# Designing a minibinder for an HxlR-type helix-turn-helix protein

How can one small protein complement both positively charged side chains and a greasy, proline-rich loop? That is the problem posed by this site on the HTH hxlR-type domain-containing protein from Lactiplantibacillus. All structures and binding effects described here are computed, not measured.

Target sequence: MRDYSFKCEQTCPITGVTRLLSGKWNAVLIYNLFQHEVCRFSDFSNNFDNLSPRMLALKLAELEQAGLIVKKVYPVMPPKTEYRLTAYGQTLRPVIDAMVAWSEADNARQAANQGA

Starting binder, 93 residues: MSDELIEKLTEEEIKELAKKIGKILKKKYPDVKHDVYVDEDGDNLDIVVKLEDTVMILAGEPDGETYKLKPFKPDNEYVKKIIAKIVLEALNQ

A model of the two together, with the target as the first chain:
Amino acid sequence: MRDYSFKCEQTCPITGVTRLLSGKWNAVLIYNLFQHEVCRFSDFSNNFDNLSPRMLALKLAELEQAGLIVKKVYPVMPPKTEYRLTAYGQTLRPVIDAMVAWSEADNARQAANQGA
Amino acid sequence: MSDELIEKLTEEEIKELAKKIGKILKKKYPDVKHDVYVDEDGDNLDIVVKLEDTVMILAGEPDGETYKLKPFKPDNEYVKKIIAKIVLEALNQ
Repeated sequence: MRDYSFKCEQTCPITGVTRLLSGKWNAVLIYNLFQHEVCRFSDFSNNFDNLSPRMLALKLAELEQAGLIVKKVYPVMPPKTEYRLTAYGQTLRPVIDAMVAWSEADNARQAANQGA
Repeated sequence: MSDELIEKLTEEEIKELAKKIGKILKKKYPDVKHDVYVDEDGDNLDIVVKLEDTVMILAGEPDGETYKLKPFKPDNEYVKKIIAKIVLEALNQ
């Protein structure tokens, strides 16, 4: 029996973006960098429930290694660390905007169902 | 202390080390807002060191009945050097 579904799994067009935005937090972190231009670690850690400092550090490292964000450290005391989207990271704007638009429409659909 | 481990720490030794780090930061940098605490994340015991808005994590990964403690990626080389000096001082108390 030929299983033609396996061919899509290795060359599927969506794989590039799903690799970069995997999991709950990568898209949320990128969204907030679009909203605030420059963020510090504490901006994320103080405002997101259920995101440990360890997990936040891992997620930021993943985004940096993918070339989507850049970290700048100012060698002063107390130290100052800033995160920004790179030019490559900025190219995700249409993707993030589409995710937001879908989520807003879905929220409206759910509210209409409950209000009926 | 760059990539070196601190080995064979009990949970209580990790908590005591976090307290010592906090005391040293308060003494050396009294005008710098800081917080030092132990965070449980699954089986790991991490020492989280906050210096204003910058954070360094000393990852406490289990190794049998004790823990290995090391600077956690992503690291910040400047902050890592600051924390390494403080940790060495704390270990000598």

Each candidate carries swaps in the binder and is compared with the reference, the best design so far. Swaps carry forward only when a candidate becomes the reference. Residues belong to the binder unless assigned to the target.

## The proline-rich loop and the Arg54 helix

Q: Loop residue Leu51 touches target Pro79, while helical Tyr78 lies against target Pro75, Val76 and Pro79 and hydrogen-bonds to the Val76 backbone. What do Leu51Phe and Tyr78Glu do?

A: The pair is predicted to diminish binding. Phe51 spans target Met77, Pro78 and Pro79, but Glu78 keeps only target Pro75. A carboxylate is probably a poor substitute for a ring on this nonpolar surface.

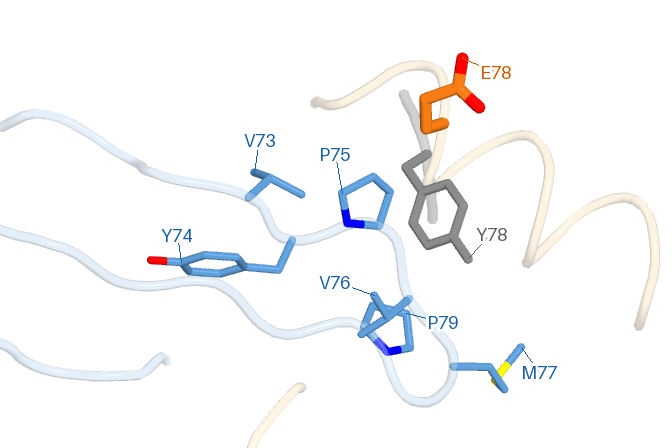
Tyr78Glu beside target Pro75, Val76 and Pro79, with the old side chain gray, the new one orange and target residues blue. These views use one predicted model apiece and draw its polar contacts as dashes; a bond that most other predictions lack is treated as absent in the text.

Q: In the binder's sheet, Asp41 hydrogen-bonds to target Ser52 and touches target Arg54, which Ala59 grazes. How do Asp41Asn and Ala59Asn fare?

A: They score below the reference. Asn41 loses the hydrogen bond, Asn59 finds no steady partner, and Asn44 and Ile57 lose their target contacts. This wider loosening may be the cost.

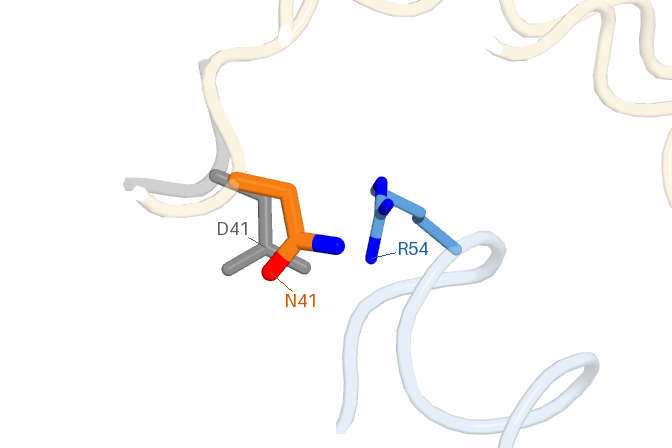
Asp41Asn near target Arg54.

Q: What about Asp41Tyr together with Phe72Leu, which replaces a strand residue resting on target Arg54 and Leu58?

A: The candidate scores level with the reference. Leu72 keeps both contacts, and Tyr41 lies against target Ser52, Arg54 and Met55. Packing may compensate for the missing hydrogen bond.

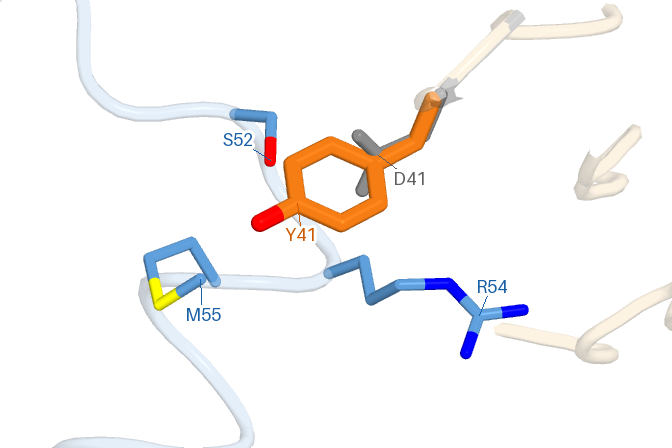
Asp41Tyr with target Ser52, Arg54 and Met55.

Q: Loop residues Tyr29 and Val32 touch target Met77 and Pro78, respectively. What follows from Tyr29Met and Val32Phe?

A: Predicted binding hardly moves. Both new residues touch target Met77, and Phe32 retains target Pro78, so this edge seems to accept various nonpolar shapes.

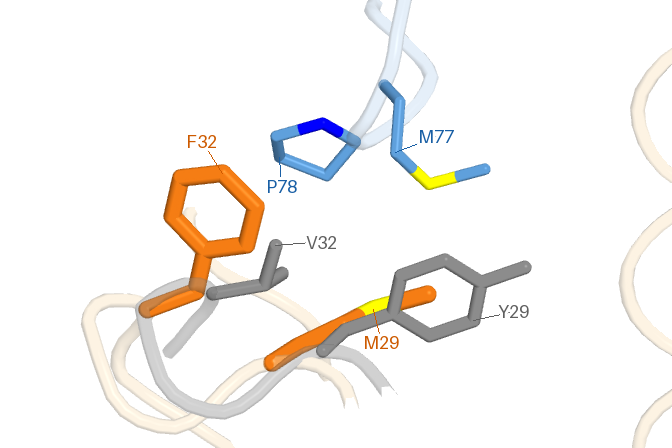
Tyr29Met and Val32Phe beside target Met77 and Pro78.

Q: On one strand, Asn44 contacts target Arg54 and Val48 contacts target Pro53. Do Asn44Leu and Val48Ser matter?

A: They leave predicted binding about the same. Leu44 still meets the arginine, while Ser48 only brushes the proline, suggesting that Val48's contact is dispensable here.

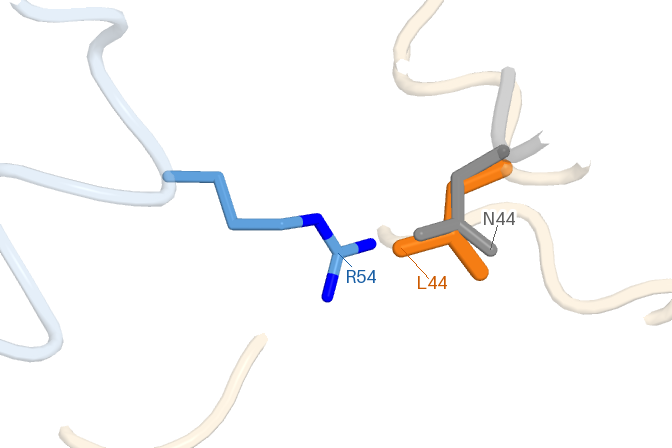
Asn44Leu against target Arg54.

## Around target Lys71

Q: Strand residue Lys73 only grazes target Ala57. What does the charge reversal Lys73Glu bring?

A: It is predicted to boost binding, and the candidate becomes the reference. Glu73 forms a salt bridge with target Lys71, hydrogen-bonds to target Tyr83 and rests on target Phe41 and Ala57. Replacing a positive charge with a negative one near a lysine is the likely benefit.

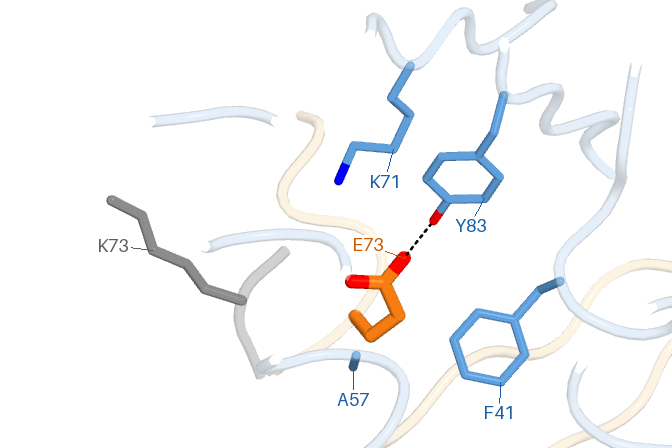
Lys73Glu among target Phe41, Ala57, Lys71 and Tyr83.

Q: Next door, loop residue Pro74 skims target Lys71, Val73 and Thr81. What happens with Pro74Asp?

A: The result scores alongside the reference. Asp74 only brushes target Lys71, whose salt bridge passes from Glu73 to Asp75. The acids apparently trade one partner among themselves.

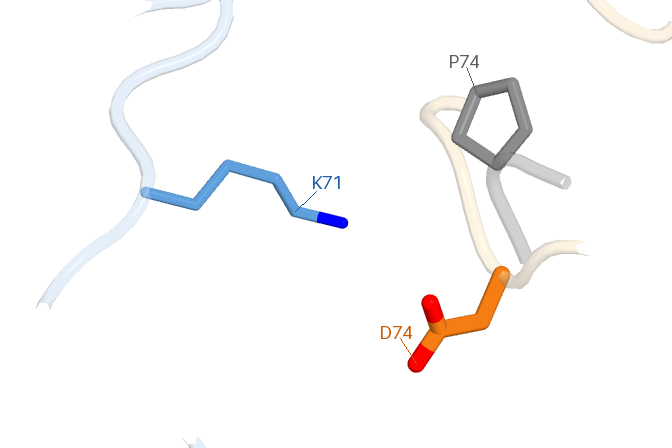
Pro74Asp near target Lys71.

Q: Strand residue Val55 touches target Phe41, and loop residue Asn76 touches target Val73. How do Val55Leu and Asn76Arg compare?

A: No clear change in binding is predicted. Leu55 adds target Pro53, and Arg76 pairs with target Glu64 and hydrogen-bonds to the target's Lys71 backbone. Meanwhile, Glu61 loses its salt bridge to target Arg54, perhaps offsetting the gains.

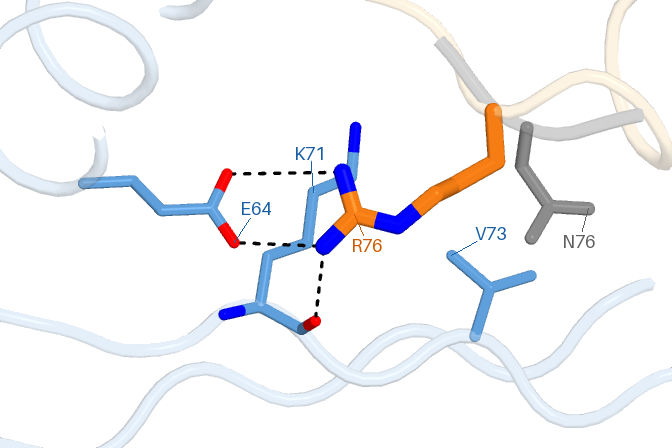
Asn76Arg with target Glu64, Lys71 and Val73.

## Along the target's loop and polar rim

Q: Loop residue Asp53 pairs with target Arg40 and hydrogen-bonds to target Ser42, while helical Val79 touches target Pro79. What comes of Asp53Gln and Val79Tyr?

A: This candidate roughly ties the reference. Gln53 holds target Arg40 by a hydrogen bond instead, and Tyr79 bonds to the target backbone at Tyr74, Val76 and Lys80. New hydrogen bonds may gain little when they merely replace bonds to water.

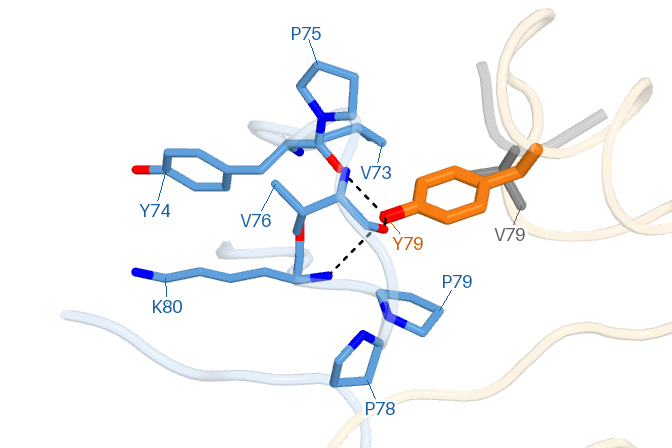
Val79Tyr beside target Val73, Tyr74, Val76, Pro79 and Lys80.

Q: Strand residue Lys50 makes glancing contact with target Asn46. What does Lys50Arg change?

A: Predicted binding stays much the same. Arg50 hydrogen-bonds to that asparagine, but Leu51 and Ile82 each lose a contact with the target loop, possibly cancelling any benefit.

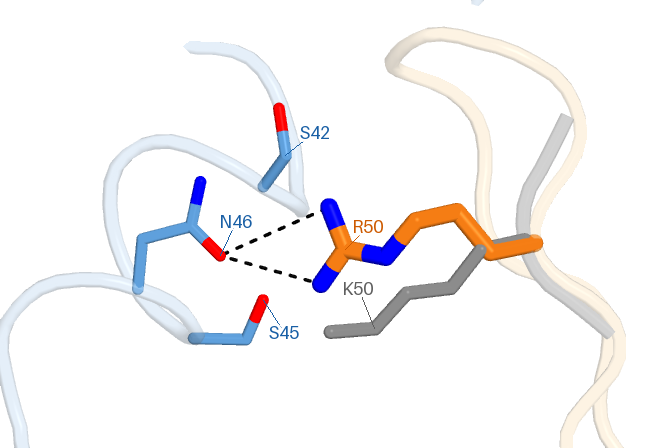
Lys50Arg near target Ser42, Ser45 and Asn46.

Q: Tyr29 rests on target Met77. How does Tyr29Met behave alone?

A: It scores on a par with the reference. Met29 keeps the contact, which evidently needs no aromatic ring.

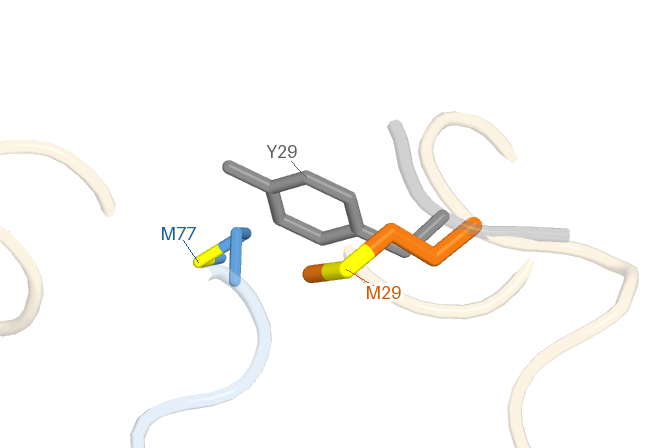
Tyr29Met against target Met77.

Q: Loop residue Glu52 touches target Pro78, and strand residue Glu61 bridges to target Arg54. What is the effect of Glu52Phe and Glu61Gly?

A: Together they are predicted to diminish binding. Neither replacement holds a steady contact, and Glu73 loses target Lys71. Removing two acids facing a basic site may be responsible, though their separate effects are unknown.

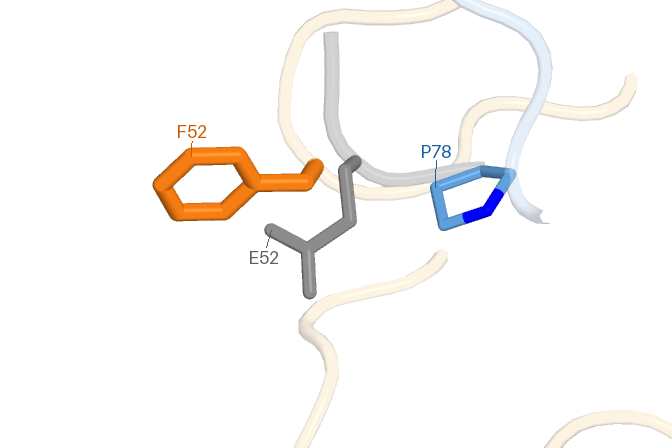
Glu52Phe near target Pro78.

Q: Tyr78 offers the target loop both a ring and a hydrogen bond to its Val76 backbone. What does Tyr78Phe reveal?

A: The swap is predicted to be neutral. Phe78 still covers target Pro75 and Val76, so the hydroxyl appears expendable.

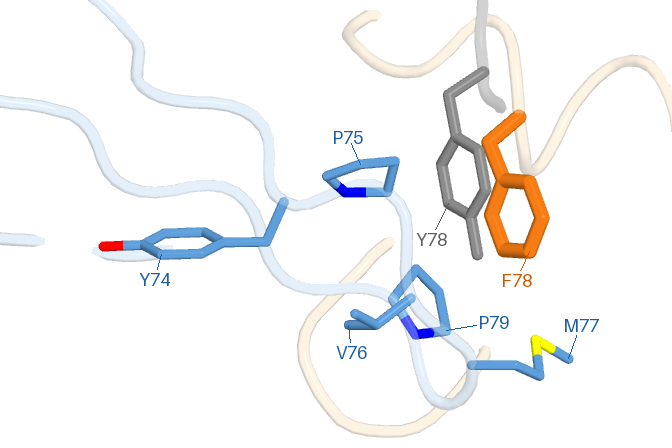
Tyr78Phe beside target Pro75, Val76 and Pro79.

Q: Glu73 reaches target Phe41, Ala57, Lys71 and Tyr83, and Tyr78 covers the target loop. Where do Glu73Asp and Tyr78Asn land?

A: They land below the reference. Asp73 keeps only the salt bridge, Asn78 scarcely meets the loop, and Asp75 sits near the like charge of target Glu64. Losing the ring is again a plausible cause, although the shorter acid may contribute.

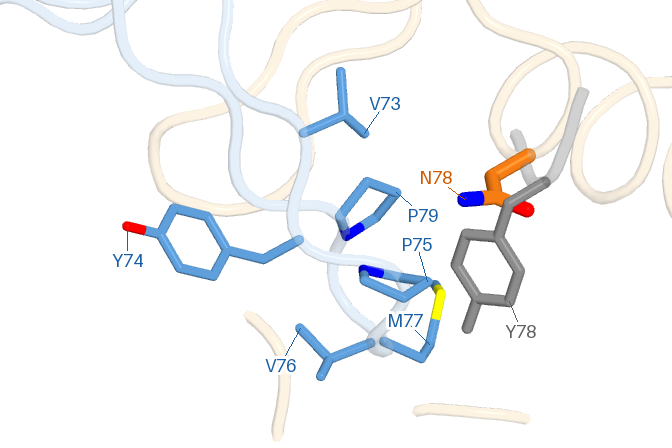
Tyr78Asn near target Val73, Pro75 and Val76.

## Target Arg40 and the Met77–Pro79 stretch

Q: Val32 touches target Pro78, while loop residue Thr54 rests on target Pro79 and hydrogen-bonds to its backbone. What do Val32Ile and Thr54Asp produce?

A: This pair scores above the reference and replaces it. Ile32 adds target Met77, while Asp54 forms a salt bridge with target Arg40, hydrogen-bonds to target Thr81 and touches target Pro79 and Lys80. A second acid beside the arginine plausibly helps, but neither swap is tested alone.

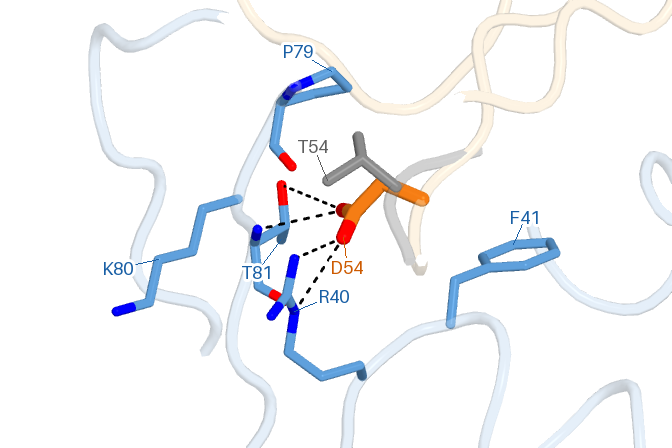
Thr54Asp among target Arg40, Pro79, Lys80 and Thr81.

Q: Strand residue Val49 has no steady target contact, and Leu51 now touches target Met77 and Pro79. How do Val49Ile and Leu51Phe perform?

A: They are predicted to boost binding, and both enter the reference. Phe51 spans target Met77, Pro78 and Pro79, and Met56 joins it against the loop. Rings suit the flat faces of prolines, though Ile49, still without a target contact, could act indirectly. This also points toward Tyr78Glu as the first candidate's liability.

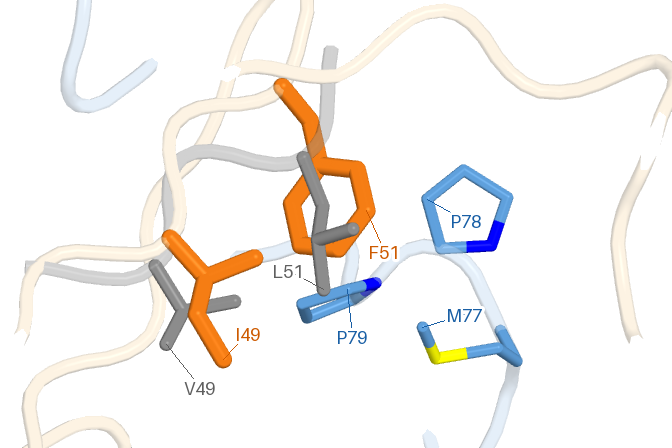
Val49Ile and Leu51Phe, with target Met77, Pro78 and Pro79.

Q: Met56 rests on target Met77 and Pro79, and Ala59, on the same strand, grazes target Arg54. What about Met56Val and Ala59Gly?

A: The candidate scores about even with the reference. Val56 only skims target Pro79, and Gly59 still grazes the arginine. Renewed packing by Val79 on that proline may compensate.

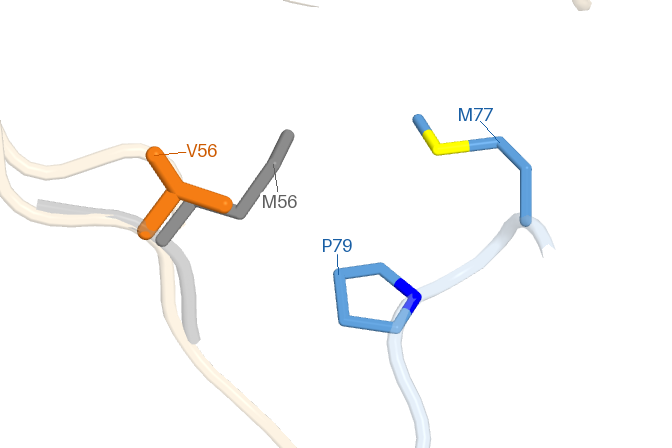
Met56Val near target Met77 and Pro79.

## Back to the target helix and loop

Q: Strand residues Asp46 and Glu61 both form salt bridges with target Arg54. What results from Asp46Met and Glu61Asp?

A: They are predicted to diminish binding sharply. Met46 merely touches the arginine, Asp61 makes no steady contact, and Asp41 lets go of target Ser52. Losing both salt bridges at once is the likely reason.

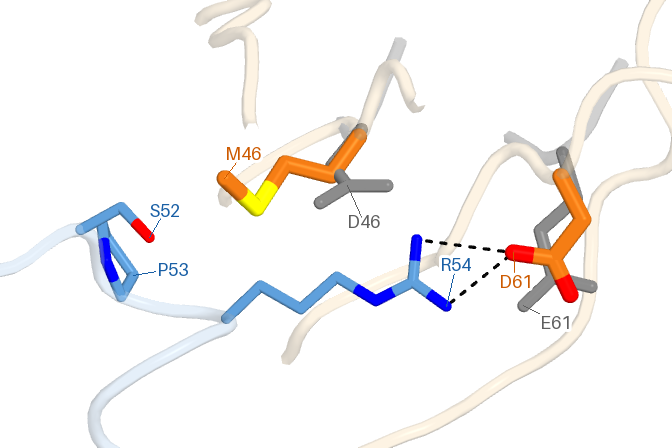
Asp46Met and Glu61Asp around target Ser52, Pro53 and Arg54.

Q: Asn76 touches target Val73, and Tyr78 covers target Pro75 and Val76. How do Asn76Ser and Tyr78Phe turn out?

A: Predicted binding is essentially unchanged. Ser76 makes only light contact, while Phe78 preserves the ring's packing, which probably matters more.

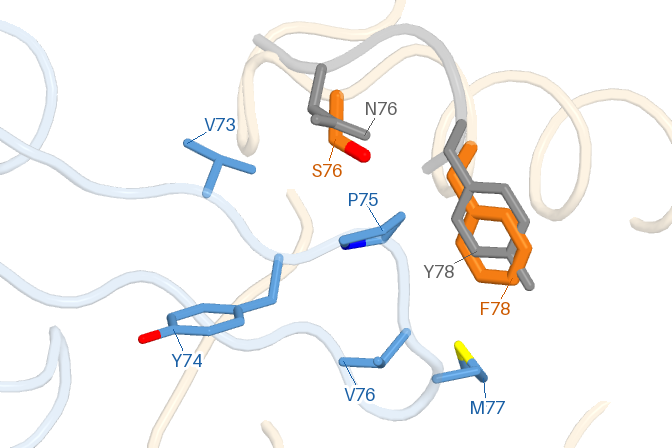
Asn76Ser and Tyr78Phe along the target's Val73–Met77 stretch.

## What this target wants

The best design carries Val32Ile, Val49Ile, Leu51Phe, Thr54Asp and Lys73Glu. It scores far above the starting binder, and its interface is predicted with confidence.

Final sequence: MSDELIEKLTEEEIKELAKKIGKILKKKYPDIKHDVYVDEDGDNLDIVIKFEDDVMILAGEPDGETYKLKPFEPDNEYVKKIIAKIVLEALNQ

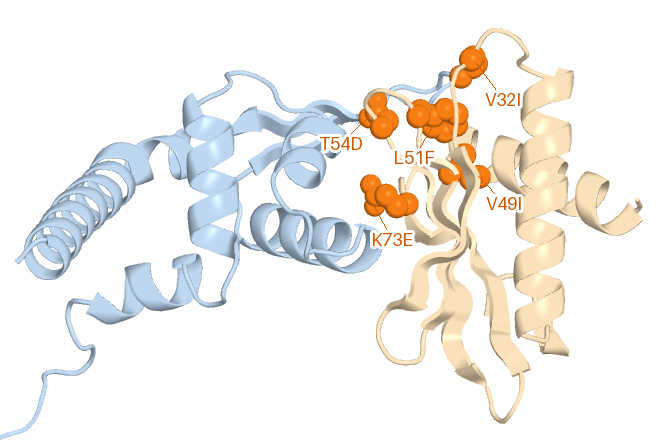
The final complex, with the target pale blue, the binder pale orange and side chains that differ from the start as orange spheres.

The predictions favor acids facing the target's basic residues: Asp46 and Glu61 at Arg54, Asp53 and Asp54 at Arg40, and Glu73 at Lys71. Individual salt bridges sometimes disappear without a predicted penalty, so the overall charge match may matter more than any one pair.

Against the target's Pro75–Pro79 loop, they favor nonpolar cover: phenylalanine at binder position 51 and tyrosine or phenylalanine at 78, supported by Tyr29, Ile32, Met56 and Ile82. Binder positions 29, 44, 48 and 76 appear tolerant, and extra hydrogen bonds at the rim bring no clear gain.

The predictions argue against lysine at binder position 73, small polar or acidic residues at 78 and, most strongly, leaving target Arg54 without its salt bridges.